# Reshaping a nanobody interface with a DUF1871 protein

The target was a DUF1871 domain-containing protein from Peribacillus loiseleuriae, with this sequence: MNTQQVNMAMAEVLRSWDPFQEGEDFYGPEIADVLLAIRDIENSSELASKIQGIYEFSFEHQLAFNDCLKIAEQLRSIKGNESCTL

The binder was a nanobody (VHH), which began as: EVQLQESGGGLVQAGGSLRLSCAASGRTSGIRAMGWFRQAPGKEREFVAEIKAILGRTYYADSVKGRFTISRDNAKNTVYLQMNSLKPEDTAVYYCAAARGRGWDNAYWGQGTQVTVSS

Modelled complex:
Amino acid sequence: MNTQQVNMAMAEVLRSWDPFQEGEDFYGPEIADVLLAIRDIENSSELASKIQGIYEFSFEHQLAFNDCLKIAEQLRSIKGNESCTL
Amino acid sequence: EVQLQESGGGLVQAGGSLRLSCAASGRTSGIRAMGWFRQAPGKEREFVAEIKAILGRTYYADSVKGRFTISRDNAKNTVYLQMNSLKPEDTAVYYCAAARGRGWDNAYWGQGTQVTVSS
């Protein structure tokens, strides 16, 4: 997958993840922050902690680490399919 | 697109009360906060109150704490501003706003409703 395809696939995973049952349109700013964070975080547990921090800060509401870990593992799997295109 | 319609403004004597309403319509999914701002003649628009989608948390400007109350209906499409113990300095155009982002930049705005508090 090229970089654009990878980013679109990861964004769709995050849009489909609705931890507060507010609907798919609710999390735009947090999705953007997660997509930036994954560029610098290869470890799934570290990415899960980052996702948890981003959402908990934005919404002042706790998330279970294991729910964030499931998302982080999906994103890392998709990111692993990225190929650099010249 | 989100449209916001304010109502409930008018003329009231100092010490009196008014209740403003703001109905949101159109694509209301993804609204993270709704709130009220006001603008008095010759002054900049200032924050009054907001209510967050998550948990219904409320926040107020210091100048209105204890006198104004923001609330919303069960469907989360209408917000209210109950204004008690009104003062002449509360005279302004009151604007409803709705935010999809972390702040009020690029928020949706109503047309405004005039509140006039006479001494």

Residues are numbered sequentially along each chain, not by an antibody scheme. The site combined aromatic and acidic side chains: the target's Pro29, Glu30, Asp33, Ser58 and Phe59 lay in helices, and its Phe26 and Glu60 in loops. The nanobody met this surface with all three of its complementarity-determining regions (CDRs).

Every structure and outcome here reflects a model's prediction of the interface, not a laboratory measurement. Each mutant was built on the running best, initially the starting design, and compared with it.

## The contacts around Phe26 and Glu60

The first substitution, I31N, replaced a CDR1 isoleucine that only grazed the target's Phe26. By the model, the mutant was less likely to bind. Asn31 grazed the same ring, but the binder's Arg57 lost its hydrogen bond to the backbone of target Glu60, and framework Lys76 lost its salt bridge to target Glu22. The local contacts did not explain these distant losses.

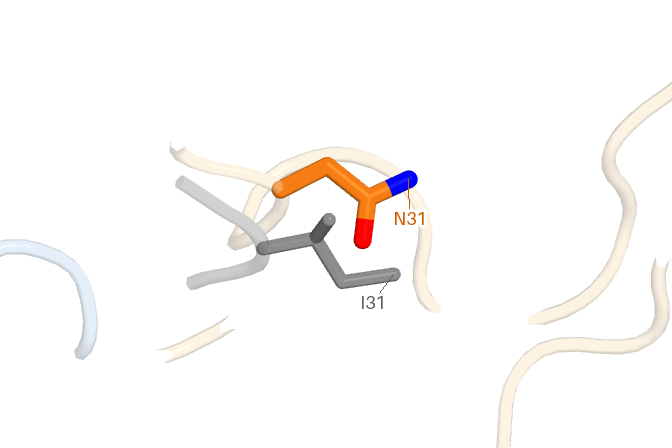
The I31N substitution, with the old side chain gray and the new one orange; target residues, blue in these close-ups, are too distant to be drawn here. Here and below, any dashes link polar atoms that lie close in one sampled model; the text follows the consensus of the predictions, so the two can differ.

In CDR2, Arg57 lay against the target's Glu60 and donated a hydrogen bond to its backbone. R57W put tryptophan in its place. The model rated this mutant far less likely to bind and could not position it reliably. A rigid, neutral ring probably substituted poorly for a flexible, positive side chain beside an acidic residue.

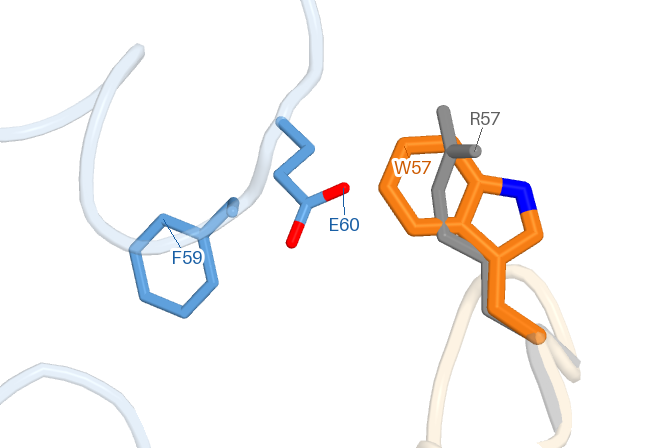
An overlay of R57W with target Phe59 and Glu60.

G30L added a side chain to a CDR1 glycine that brushed the target's Asp25 and Phe26. Binding became far less likely in the prediction, and no dependable pose emerged. Leucine may have crowded the interface, or the loop may have needed backbone angles that glycine adopts more easily.

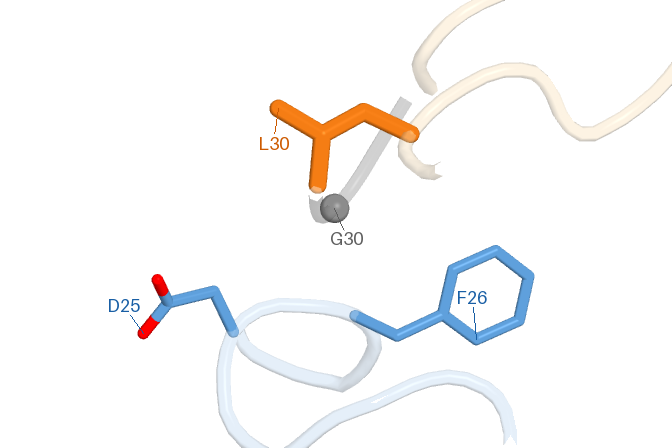
G30L beside target Asp25 and Phe26.

R57Y offered tyrosine in place of the arginine that contacted target Glu60. This mutant was also much less likely to bind, by the model, and its placement was uncertain. Tyrosine can donate a hydrogen bond, but that apparently did not make up for arginine's charge and reach.

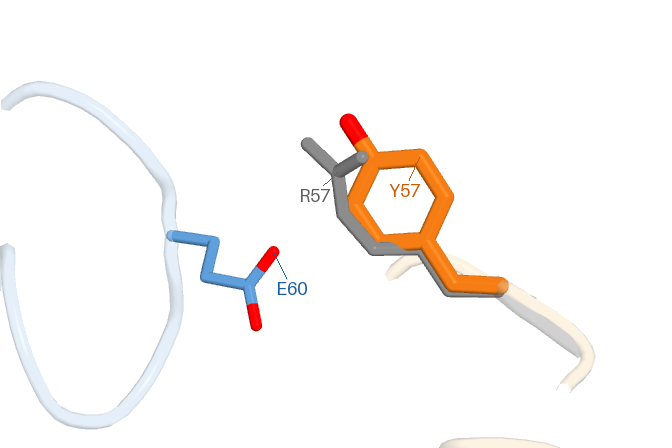
An overlay of R57Y with target Glu60.

## The aromatic patch and its edges

The next mutant combined I54M in CDR2 with G101Y in CDR3. Ile54 nestled among the target's Phe20, Glu22, Phe26, Phe59 and His61, whereas Gly101 just reached target Pro29. The predicted likelihood of binding fell steeply, leaving no trustworthy pose. Methionine might have fitted the aromatic patch less snugly, or tyrosine might have lacked room; the effects could not be separated.

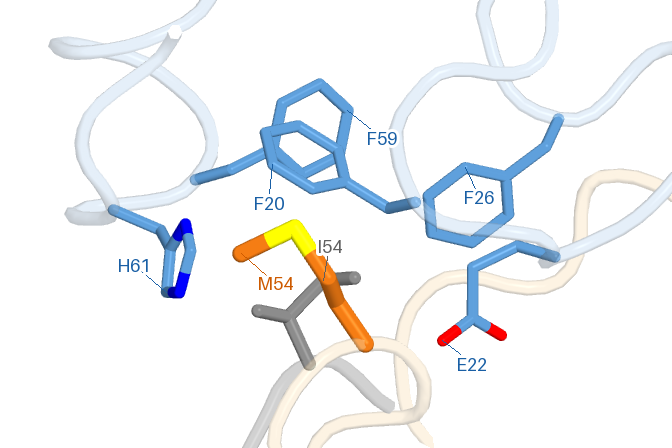
I54M among target Phe20, Glu22, Phe26, Phe59 and His61.

R32Y altered a richly connected CDR1 residue. Arg32 rested on the target's Phe26, Pro29 and Phe59, hydrogen-bonded to the Phe26 backbone and formed a salt bridge with Glu30. With tyrosine there, the model found binding far less likely and settled on no clear arrangement. Arginine probably suited this spot because its aliphatic stem could pack against rings while its charged tip reached an acid.

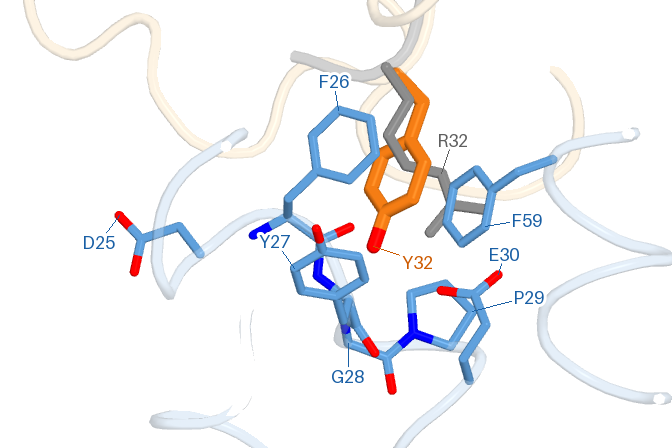
An overlay of R32Y with nearby target residues, including Phe26, Pro29, Glu30 and Phe59.

I31L and R102K were then made together. Ile31 had only its glancing contact with target Phe26, but Arg102 in CDR3 lay on the target's Pro29, formed salt bridges with Glu30 and Asp33, and hydrogen-bonded to Ser58. The double mutant was far less likely to bind, by the model, and had no reliable pose. Both substitutions were chemically conservative, yet each changed side-chain shape, and either could have contributed.

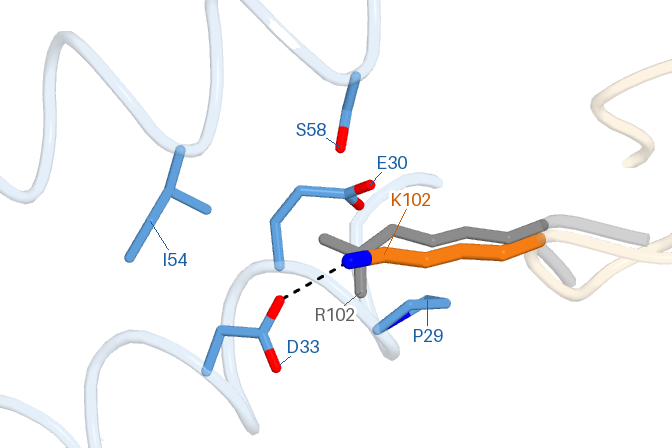
R102K with target Pro29, Glu30, Asp33, Ile54 and Ser58.

Another pair, L55R and G101L, replaced the CDR2 leucine that leaned on target His61 and the glycine at the edge of target Pro29. Predicted binding was again much less likely, with no convincing placement. Both mutants that enlarged Gly101 had now fared badly, suggesting limited room there, although each also carried another substitution.

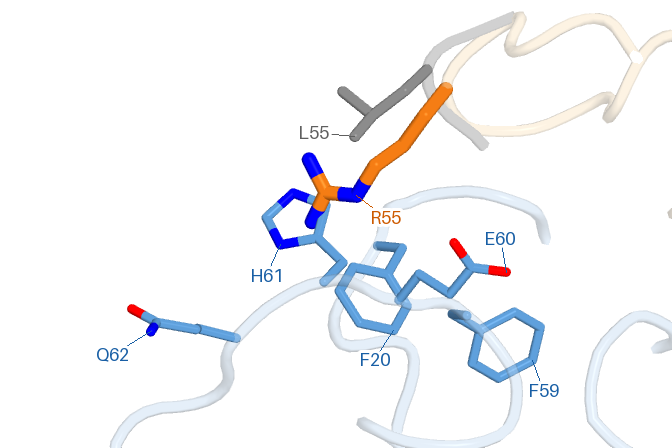
An overlay of L55R with target Phe20, Phe59, Glu60, His61 and Gln62.

## The acidic residues across the site

R57G removed the arginine side chain that ran alongside target Glu60. The model judged the mutant far less likely to bind and could not dock it with confidence. Since glycine fared as poorly as the aromatic residues, excess bulk could not be the whole explanation. Arginine itself seemed to supply something useful.

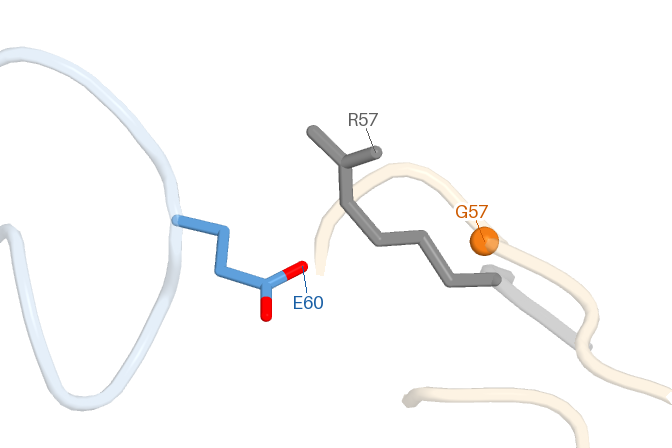
R57G next to target Glu60.

R102K was next made alone, changing the residue that linked the target's Pro29, Glu30, Asp33 and Ser58. The mutant was less likely to bind, by the model. Lys102 kept the Pro29 packing and the Asp33 salt bridge but lost the bonds to Glu30 and Ser58, and the binder's Lys76 parted from target Glu22. In this pose, lysine's compact amino group probably could not span the partners reached by arginine's broad guanidinium group. The loss was milder than that of I31L with R102K, implying that Leu31 had added to the earlier damage.

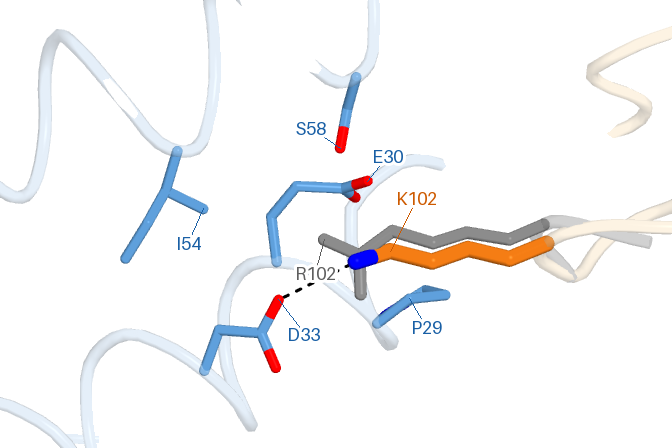
R102K beside target Pro29, Glu30, Asp33, Ile54 and Ser58.

S29D and I54R introduced opposite charges into separate loops. Ser29 in CDR1 skimmed the target's Asp25, while Ile54 occupied the patch around target Phe20, Phe26 and Phe59. The model considered binding far less likely and returned no firm pose. Placing an acid near Asp25 or a charge among the rings could each have been costly, but neither was tested alone.

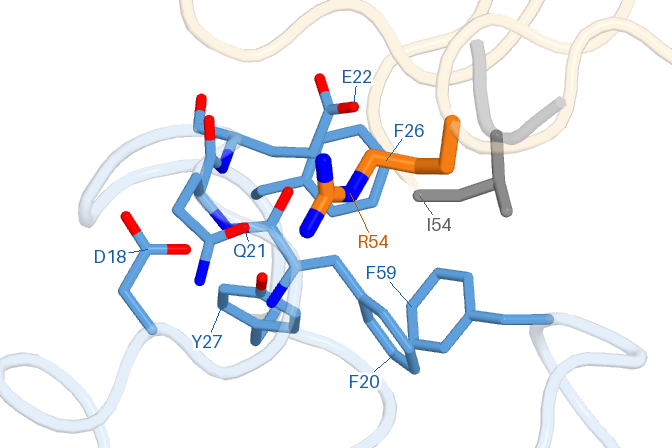
An overlay of I54R with nearby target residues, including Phe20, Glu22, Phe26 and Phe59.

R32D reversed the charge of the residue that paired with target Glu30 and lay across Phe26, Pro29 and Phe59. This mutant was predicted to be less likely to bind. The nanobody adopted a different pose, with Asp32 against the target's Gln21. A short, negative side chain presumably could not hold arginine's place beside Glu30. The alternative pose may explain why the loss was smaller than with tyrosine.

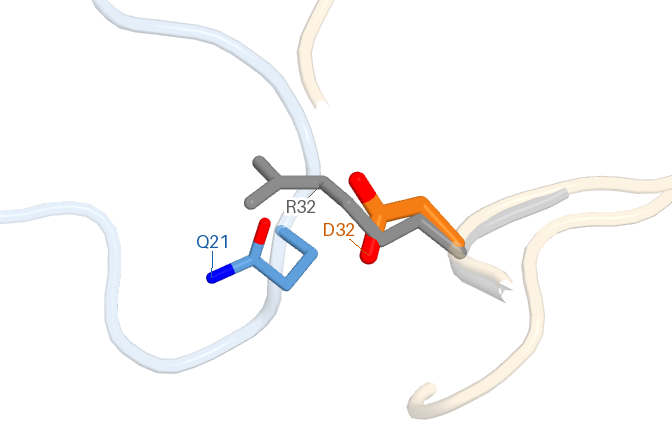
An overlay of R32D with target Gln21.

R32Y returned in combination with L55M, altering both the arginine between target Phe26 and Glu30 and the leucine on target His61. By the model, the pair was far less likely to bind, and no pose was well supported. R32Y alone had done similar harm, so the result showed only that methionine did not rescue it. The starting design remained the running best.

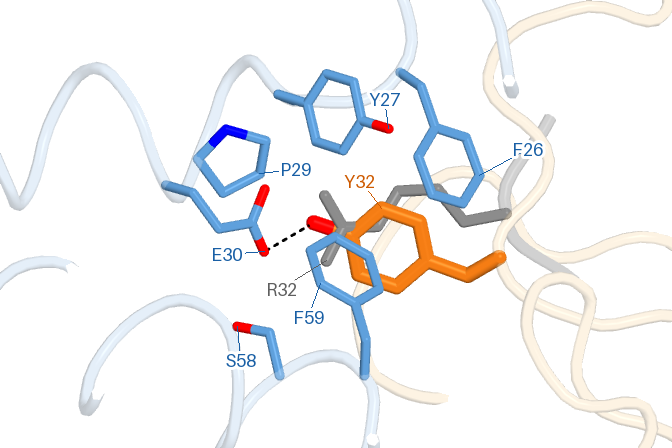
R32Y with target Phe26, Tyr27, Pro29, Glu30, Ser58 and Phe59.

## The Glu22, Asp33 and Glu60 sides of the interface

A53R lengthened a small CDR2 residue that sat against the target's Phe26. The mutant was more likely to bind, by the model, and became the running best. Arg53 retained the Phe26 contact and extended to target Glu22, packing against it and forming a salt bridge, while the binder's Lys76 gave up its own bridge to that glutamate. The gain probably came from combining ring packing and charge pairing in one side chain.

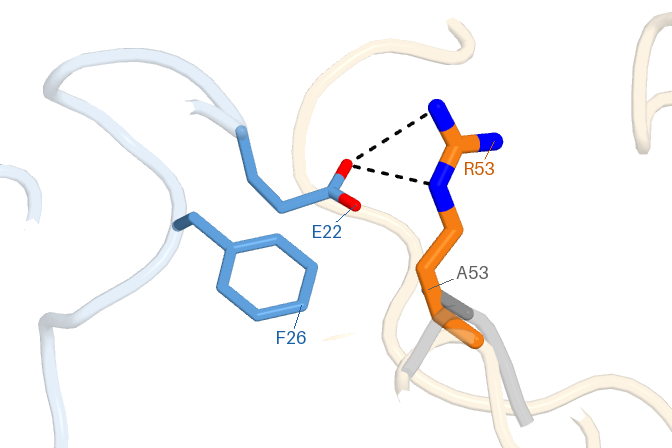
A53R beside target Glu22 and Phe26.

On this background, R102L put a hydrophobic residue in place of the arginine that lay on target Pro29 and bonded to Glu30, Asp33 and Ser58. The modelled chance of binding dropped sharply, and the complex had no reliable arrangement. Leucine may have kept bulk against the acidic surface while offering it no polar partner.

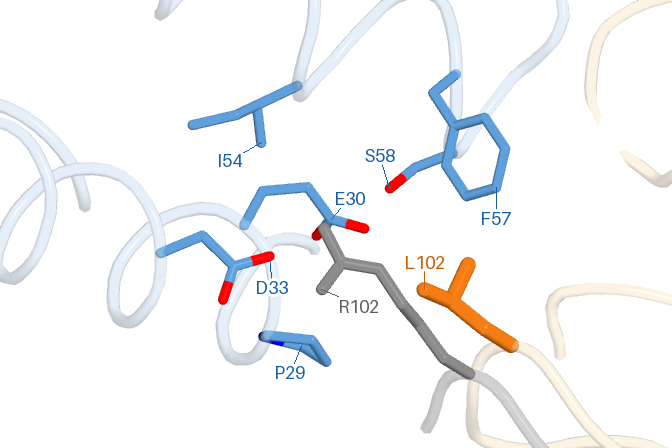
R102L with target Pro29, Glu30, Asp33, Ile54, Phe57 and Ser58.

The following mutant paired I31Q, at the isoleucine that had grazed target Phe26, with R102S, at the arginine that bridged target Glu30 and Asp33. The model rated it more likely to bind, and it became the running best, carrying both substitutions forward with A53R. Gln31 made no persistent target contact, and Ser102 only brushed Asp33, but the pose shifted. The binder's Arg32 moved its packing from the target's Phe26 and Phe59 to Phe57 and Ser58, binder Ala33 also met Phe57, and Arg53 stopped packing against Glu22.

The benefit therefore seemed to come from reseating the nanobody. Small, polar serine may have allowed a shift that lysine and leucine did not, but the contribution of Gln31 could not be separated from it.

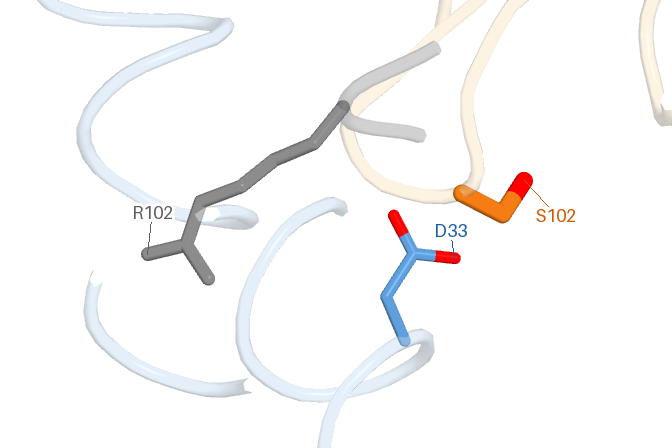
An overlay of R102S with target Asp33.

R57Y was tried again in the shifted pose, where Arg57 still lay against target Glu60 but no longer hydrogen-bonded to its backbone. The mutant was far less likely to bind, by the model, and could not be placed with any certainty. The preference for arginine had outlasted that hydrogen bond, which pointed to its charge or flexible packing as the useful feature.

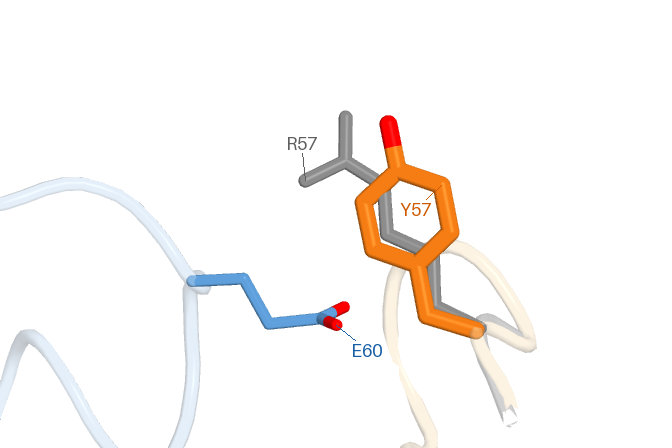
An overlay of R57Y beside target Glu60.

## The complex as a whole

The best design overall carried I31Q, A53R and R102S. It was far more likely to bind than the starting design, by the model, and its interface was predicted with confidence.

Its sequence was: EVQLQESGGGLVQAGGSLRLSCAASGRTSGQRAMGWFRQAPGKEREFVAEIKRILGRTYYADSVKGRFTISRDNAKNTVYLQMNSLKPEDTAVYYCAAARGSGWDNAYWGQGTQVTVSS

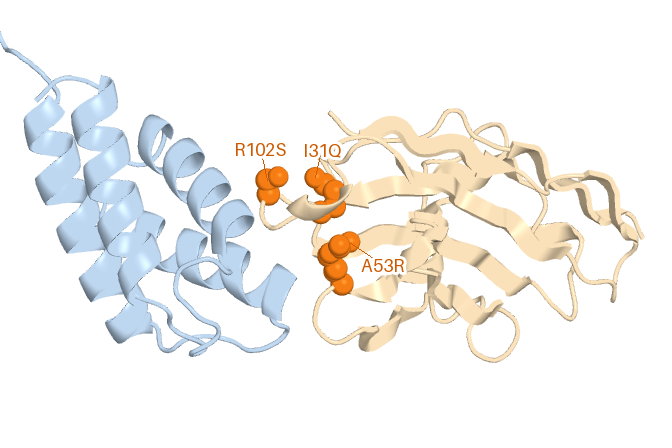
The whole final complex, with the target pale blue, the binder pale orange and the side chains that differ from the start as orange spheres.

## What the target wanted from a binder

The predictions favored nonpolar packing on the target's exposed phenylalanines, with positive and polar groups facing its acids. In the final complex, binder Arg32 served both purposes: it packed against the target's Pro29, Phe57 and Ser58, hydrogen-bonded to the Phe26 backbone and paired with Glu30. Hydrophobic Ile54 covered target Phe26, Ser58 and Phe59. The binder's Ala33, Ala99 and Trp104 gathered around target Phe57, whose backbone accepted a hydrogen bond from binder Lys52.

Target Glu60 was met by the binder's Lys52, Leu55, Arg57 and Tyr59, the last contributing a hydrogen bond. Target Asp33 formed a salt bridge with binder Arg100 and a hydrogen bond with the backbone of Gly101. Many of these binder positions were never varied alone, so their roles rested mainly on the modelled contacts.

The clearest predicted preferences were for arginine at binder positions 32 and 57 and glycine at 30. Arginine also helped at 53, although it was not among the final pose's main contacts. Position 102 worked either as an arginine engaging the acidic helix or, together with Gln31 and a shifted pose, as a small serine.

The predictions argued against aromatic replacements at 32 or 57, an acid at 32, glycine at 57, leucine at 30, and leucine or lysine at 102. More tentatively, because those substitutions came only in pairs, they favored keeping Ile54 and Leu55 and leaving position 101 small.